How does a small helical protein grip a surface that is partly oily and partly polar? The site on this target, the PTS sugar transporter subunit IIA from Halobacillus, mixes phenylalanine, leucine, valine and methionine with threonines, amides and acids. A binder has to cover the nonpolar groups while leaving the polar ones with partners or access to water.

Target sequence: MNKKRVRVSSPFSGKLVQLTDISKQKFSNKMMGEGIAIEPTEGEMAAPVSGEVTQIFPTKHAVNLLTDTGVELLIQVGIDAENLEGVGFETNIKEKSRVSTGDSLITFDLAKVSRELTGLASPIVIMNRNKVAQFSYTSKTHVIKGETIIMELELTE

Starting binder, 66 residues: RSFLESQLRLGERKMELEAAASEEEFQRIAREVREEFKNSSRNVREFRDNVIRRARPAFERNIAAQ

Co-folded model of the target and the binder:
Amino acid sequence: MNKKRVRVSSPFSGKLVQLTDISKQKFSNKMMGEGIAIEPTEGEMAAPVSGEVTQIFPTKHAVNLLTDTGVELLIQVGIDAENLEGVGFETNIKEKSRVSTGDSLITFDLAKVSRELTGLASPIVIMNRNKVAQFSYTSKTHVIKGETIIMELELTE
Amino acid sequence: RSFLESQLRLGERKMELEAAASEEEFQRIAREVREEFKNSSRNVREFRDNVIRRARPAFERNIAAQ
């Protein structure tokens, strides 16, 4: 427990998708950040880590979290869901509140949202890569929100 | 630039703001960031402003440690 590691559980139940498979541009992982995506099979986003909610976007489709170790994560539903302007989404938390792994962050109408988006693949990415010395990713193809560890982060300090 | 790409870019700019060596440098970077995203969507511009605000405490701690 004294090692500087962060275990990140899946924020969605569903199927893992490579982050590079959801980009329309051929940039390196460095340009797209570090992370993974999940195609959700359920309409719920769960906290992938314990920490503070630093941002809930007004469109209710994305949340930023900050771990006690200083890692910032962005979790969002779909690729272009901001265009729905909150329709089909509900938030279950408040900015500046604390969450534990598995807590419900956002619920959404999966069927409705799926019809309105160009892609349902939902990324979880690290915002401040300078905090992480090494990223380790799961080889699993199917994951359970709040349970399956999808990434392990070895911190620089 | 997509919403995701904008947020990732702003994460990088936050790290630059936090690492600024002086108030003058912090303000210079903040102006550059505001200009970089001036034509972005409202949601991206609001996140930009939050990023600048949230970078301030870490910047101040880093300067105090010098």

All structures and outcomes here are computed rather than measured, so any effect on binding, however believable, remains a prediction. The binder meets the target with its first and third helices. Each variant is made from the running best and ranked against it, and every mutation is in the binder.

What does F3→K + R54→E do to the starting design?

Result: It ranks far lower, with no reliable placement on the target. In the starting design, binder F3 rests against target F57, H61 and E82, and binder R54 against target T54. One mutation trades an aromatic ring for a charged chain and the other reverses a charge. Either could be responsible.

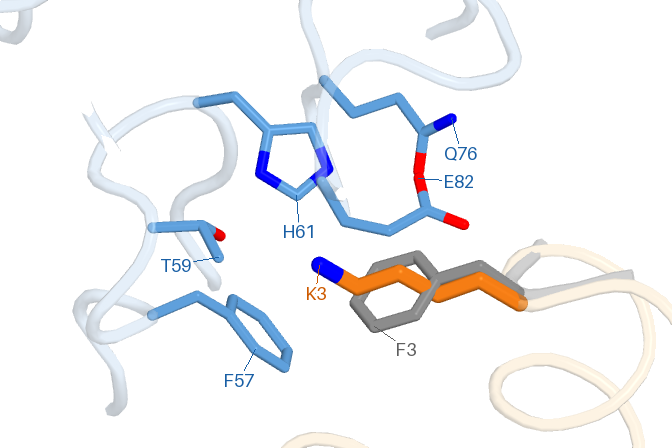
F3→K overlaid on the earlier design's pose near target F57, H61 and E82, with the old side chain gray, the new one orange and target residues blue. Here and below, any dashes link polar atoms that lie close in one sampled model; the text goes by what most predictions agree on, which may be fewer bonds.

How does L8→R + N43→Q + R54→M fare?

Result: This variant also ranks far lower, and its position on the target is uncertain. Binder L8 originally lies on target M32 and V125, a nonpolar setting that probably suits arginine poorly. However, the mutations also alter binder N43, which grazes target P58, T59 and E82, and remove binder R54, so the cause stays open.

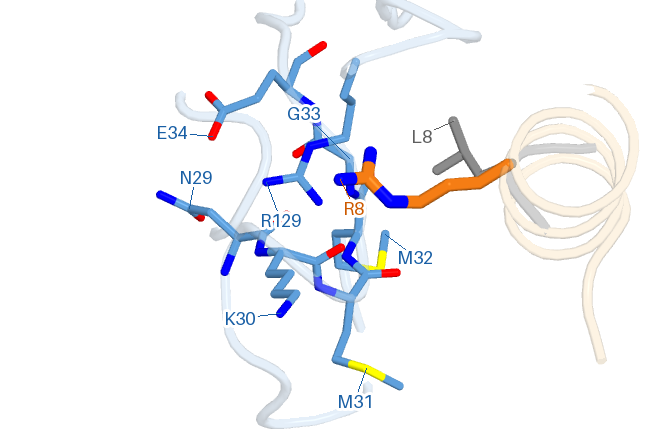
L8→R overlaid on the earlier design's pose near target M31, M32, G33 and R129.

What comes of K14→H + N39→D?

Result: The pair ranks higher and becomes the running best. Binder K14 gives up a salt bridge to target E72, which histidine only brushes, while loop position 39 has no lasting contact in either form. Elsewhere, binder N43 now packs against target F57 and hydrogen bonds to T59, and binder N50 bonds to the backbone of target T54. A better seating of the third helix may explain the gain, though neither mutation can be credited alone.

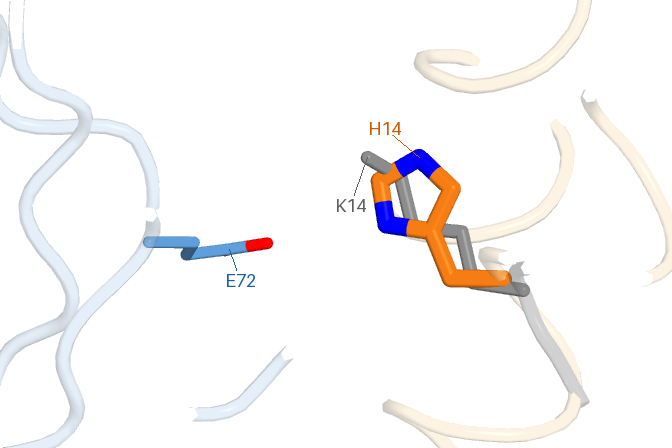
K14→H beside target E72.

What happens with N43→D?

Result: It ranks far higher and is carried forward. Like asparagine, the aspartate sits against target F57 and T59 and hydrogen bonds to T59, but it also bonds to that threonine's backbone. A carboxylate has nearly the shape of an amide and accepts hydrogen bonds through both oxygens, which likely suits the donors on this target loop.

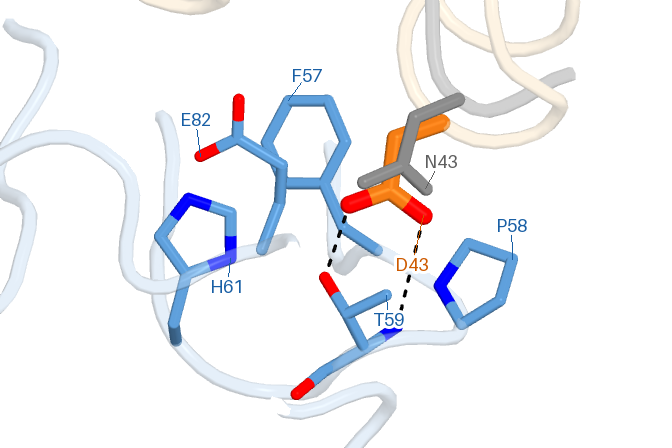
N43→D with target F57, P58, T59, H61 and E82.

What is the effect of E5→R + M15→A?

Result: The variant ranks far lower. Binder E5 lies against target F27 and M31, whereas arginine only skims Q25. Binder M15 rests on target N128 and N130, and alanine keeps no regular contact. The first helix thus loses packing in separate places, and either loss could matter.

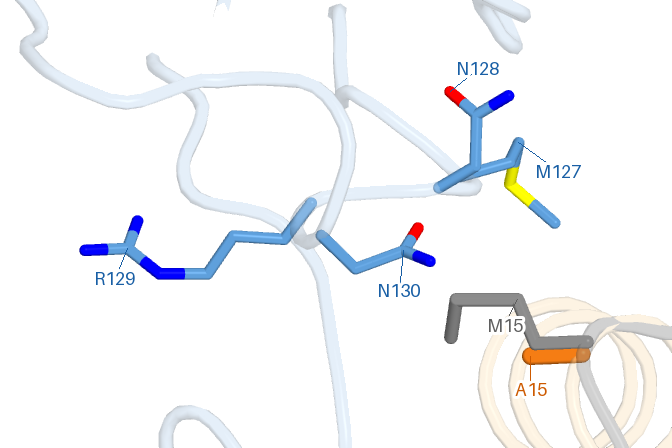
M15→A near target M127, N128, R129 and N130.

Where does A19→D leave the design?

Result: The ranking holds about level, and A19 stays. This alanine in the first helix makes no consistent contact, and aspartate only just reaches target N130. A charge at the edge of the interface probably remains in water and contributes little.

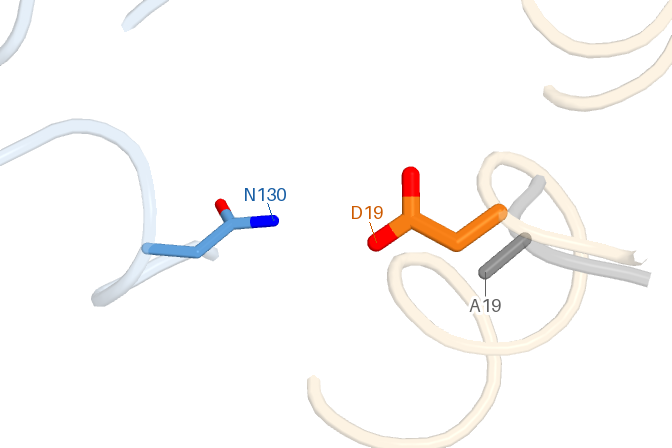
A19→D beside target N130.

What follows from R54→T?

Result: This single mutation ranks far lower. In the running best, binder R54 lies along target T54 and forms a salt bridge with E72. The short threonine maintains neither contact, and binder N50 loses its bond to the backbone of target T54. Arginine's reach and positive charge both appear useful, which may also help explain the variants carrying glutamate or methionine here.

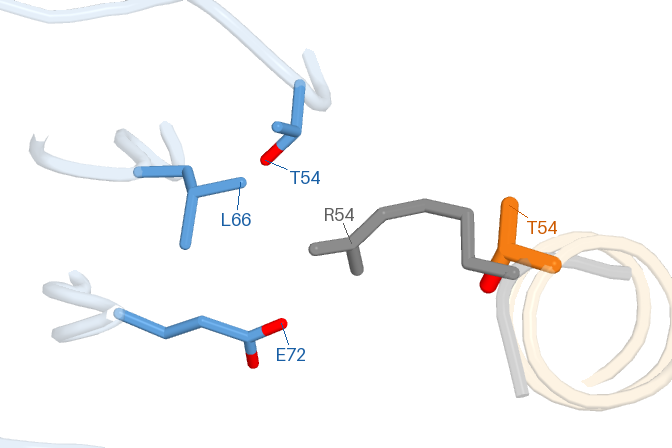
R54→T with target T54, L66 and E72.

How does Q7→A + Q27→E + V33→A compare?

Result: It ranks higher, and all three mutations join the running best. Binder Q7 presses on target F57 and L74, while alanine only grazes L74 and M127. Binder F3 now reaches target L74, and binder L8 gains target G33. Removing a polar side chain from this oily patch may let its neighbors settle in. Binder positions 27 and 33, in the second helix, make no lasting target contact, but an indirect contribution cannot be excluded.

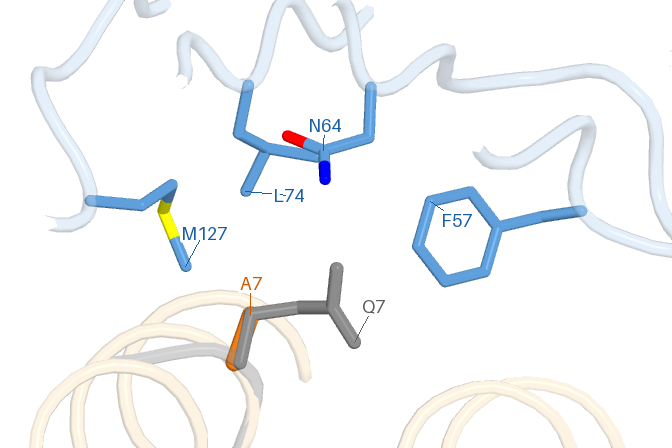
Q7→A with target F57, N64, L74 and M127.

What does L8→Q do?

Result: The variant ranks lower. Binder L8 sits on target G33 and V125, whereas glutamine lies against M31 and M32 and hydrogen bonds to their backbone. Those bonds apparently do not repay the lost nonpolar packing, perhaps because an amide already bonds well with water.

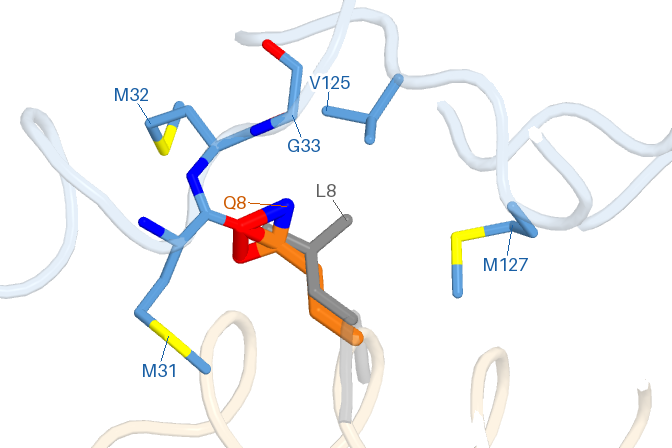
L8→Q with target M31, M32, G33 and V125.

What comes of S2→G + A7→G + E46→R?

Result: The ranking is essentially unchanged, and the mutations are not kept. Binder position 2 loses faint contacts with target F27 and D80, and glycine at 7 grazes the same residues as alanine. Binder R46 keeps the glutamate's packing on target P58 and adds a backbone hydrogen bond with Q55.

Elsewhere, binder L4 gains target Q76 as F3 loses it, and binder F47 loses target Q55. Binder D43 gains target E82 but drops its bond to the T59 backbone. These shifts may roughly cancel.

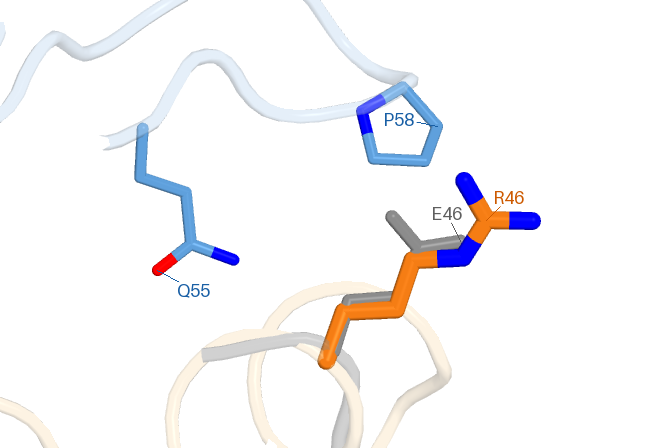
E46→R with target Q55 and P58.

How does F47→W fare?

Result: Tryptophan ranks far lower. Binder F47 nestles among target Q55, F57, N64 and M127. The larger ring keeps F57 and M127 and reaches L74, but leaves Q55 and N64, while binder L8 comes off target V125. The space seems sized for phenylalanine, with extra bulk disturbing the first helix too.

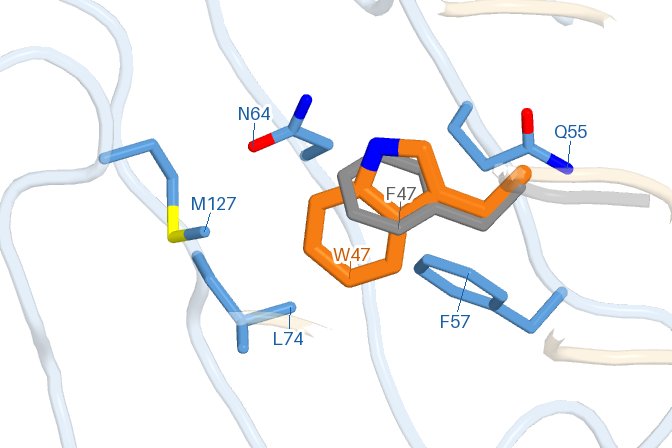
F47→W among target Q55, F57, N64, L74 and M127.

What is the effect of H14→M + S22→N + N62→R?

Result: It ranks about even with the running best, which stands. Methionine packs against target E72, M127 and N128, where binder H14 only brushes E72. Binder positions 22 and 62 have no regular target contact before or after. The contacts do not explain why the added packing brings no gain.

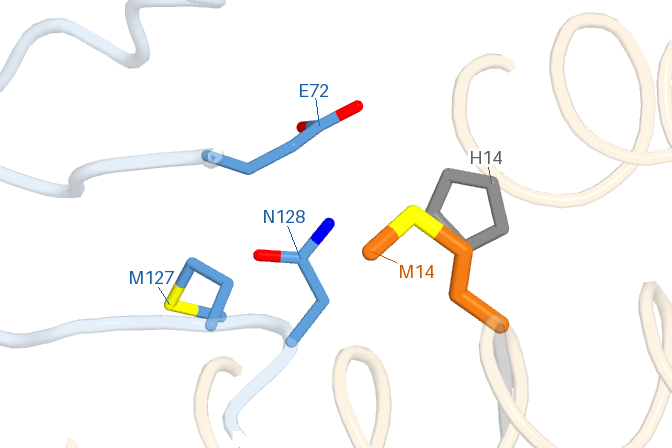
H14→M with target E72, M127 and N128.

What happens with F3→A?

Result: The design ranks far lower. Binder F3 fills a hollow lined by target F57, H61, A62, L74, Q76 and E82. Alanine retains only E82, with a backbone hydrogen bond, and binder L8 loses target G33. The ring probably anchors the first helix, which also fits the earlier outcome with lysine here.

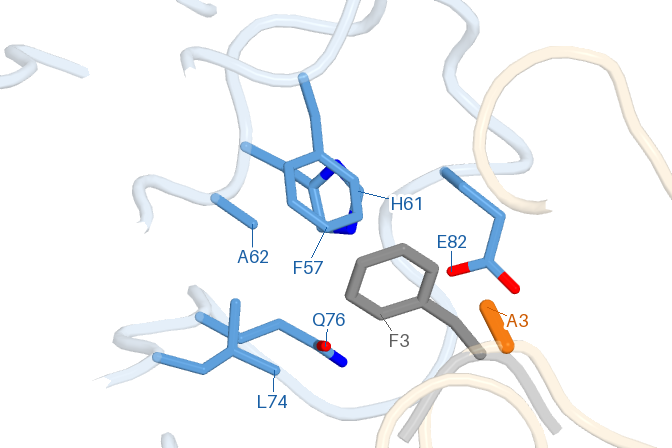
F3→A among target F57, H61, A62, L74, Q76 and E82.

Where does A7→M + E12→Y + R42→F leave the design?

Result: Together they rank far lower. Binder M7 packs on target F57 and L74, Y12 makes new contact with target K30, M31 and M32, and F42 lies on target P58 as arginine does. Meanwhile binder F3 loses target L74, binder M15 loses target N128, and binder N50 loses its bond to the target T54 backbone. Methionine may crowd F3 as glutamine seemed to, although the other mutations could be responsible.

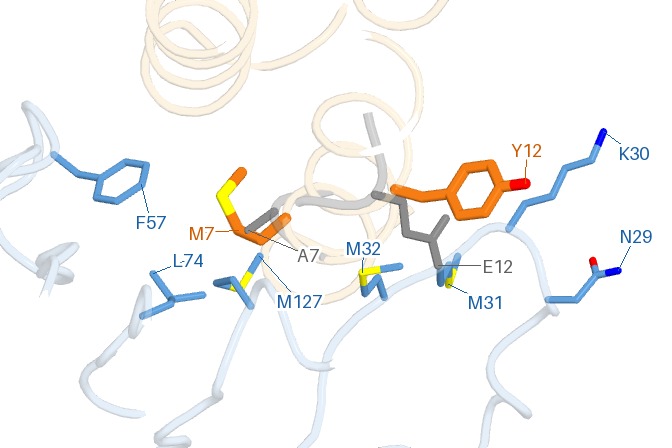
A7→M and E12→Y with target K30, M31, M32, F57 and L74.

What follows from S41→D?

Result: The ranking barely moves, and S41 is retained. Neither side chain at this binder loop position holds a target contact. Binder F3 slips from target L74 and binder L8 from target G33, suggesting that those particular contacts are not decisive by themselves.

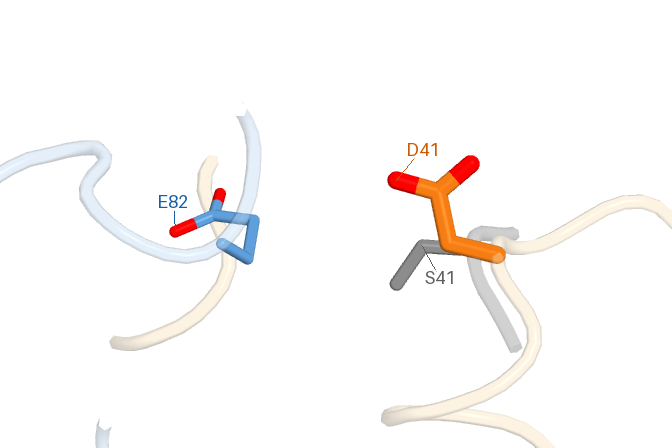
S41→D near target E82.

How does L8→Y + R42→K compare?

Result: This pair ranks lower. Tyrosine gives up target G33 and V125, lying on M31 and M32 and hydrogen bonding to R129 and the K30 backbone. Lysine preserves the contact with target P58. Binder E46 gains a backbone bond with target Q55, while binder N50 loses its bond to that residue. The resemblance to L8→Q points to the loss of leucine, though R42→K may contribute.

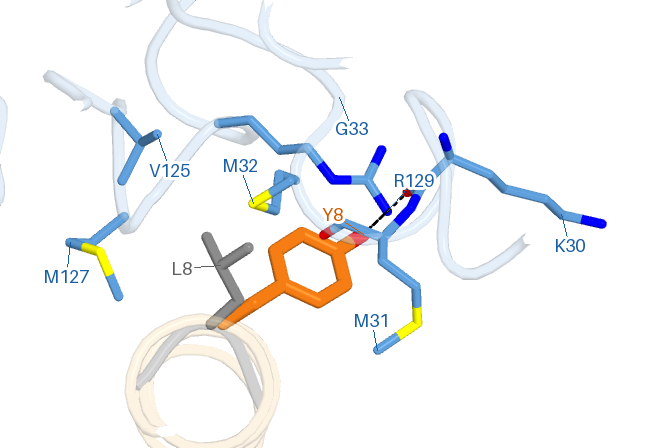
L8→Y with target K30, M31, M32, V125 and R129.

The best design overall carries Q7→A + K14→H + Q27→E + V33→A + N39→D + N43→D. It ranks far higher than the start, and its interface is predicted with confidence.

Final sequence: RSFLESALRLGERHMELEAAASEEEFERIAREAREEFKDSSRDVREFRDNVIRRARPAFERNIAAQ

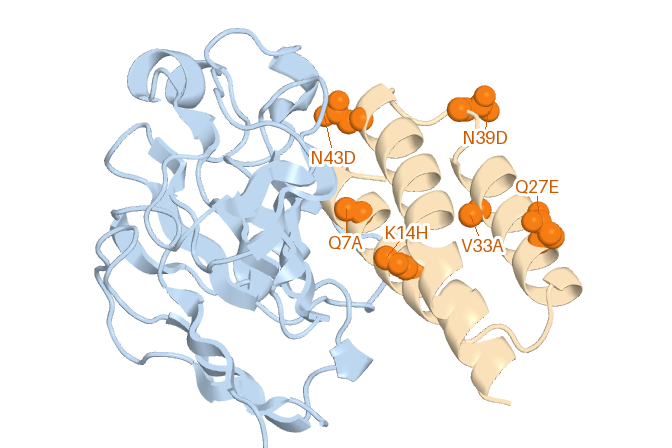
The whole final complex, with the target pale blue, the binder pale orange and side chains that differ from the start as orange spheres.

What does this target want from a binder? The predictions favor phenylalanines at binder positions 3 and 47, both against target F57, and leucine at 8 on target V125. A small residue at 7 appears to leave them room. Binder L4, E5 and M15 extend the first helix's contacts to target F27, P123, N128 and N130, though none is tested alone.

On the third helix, the predictions favor aspartate at 43, which bonds to target T59 and H61 in the final model, and arginine at 54 to pair with target E72. Between them, binder N50 bonds to target T54 and Q55. They disfavor shrinking F3, enlarging F47, shortening R54 or trading L8 for a polar side chain, and they give little reward for acids added at outlying positions 19 and 41.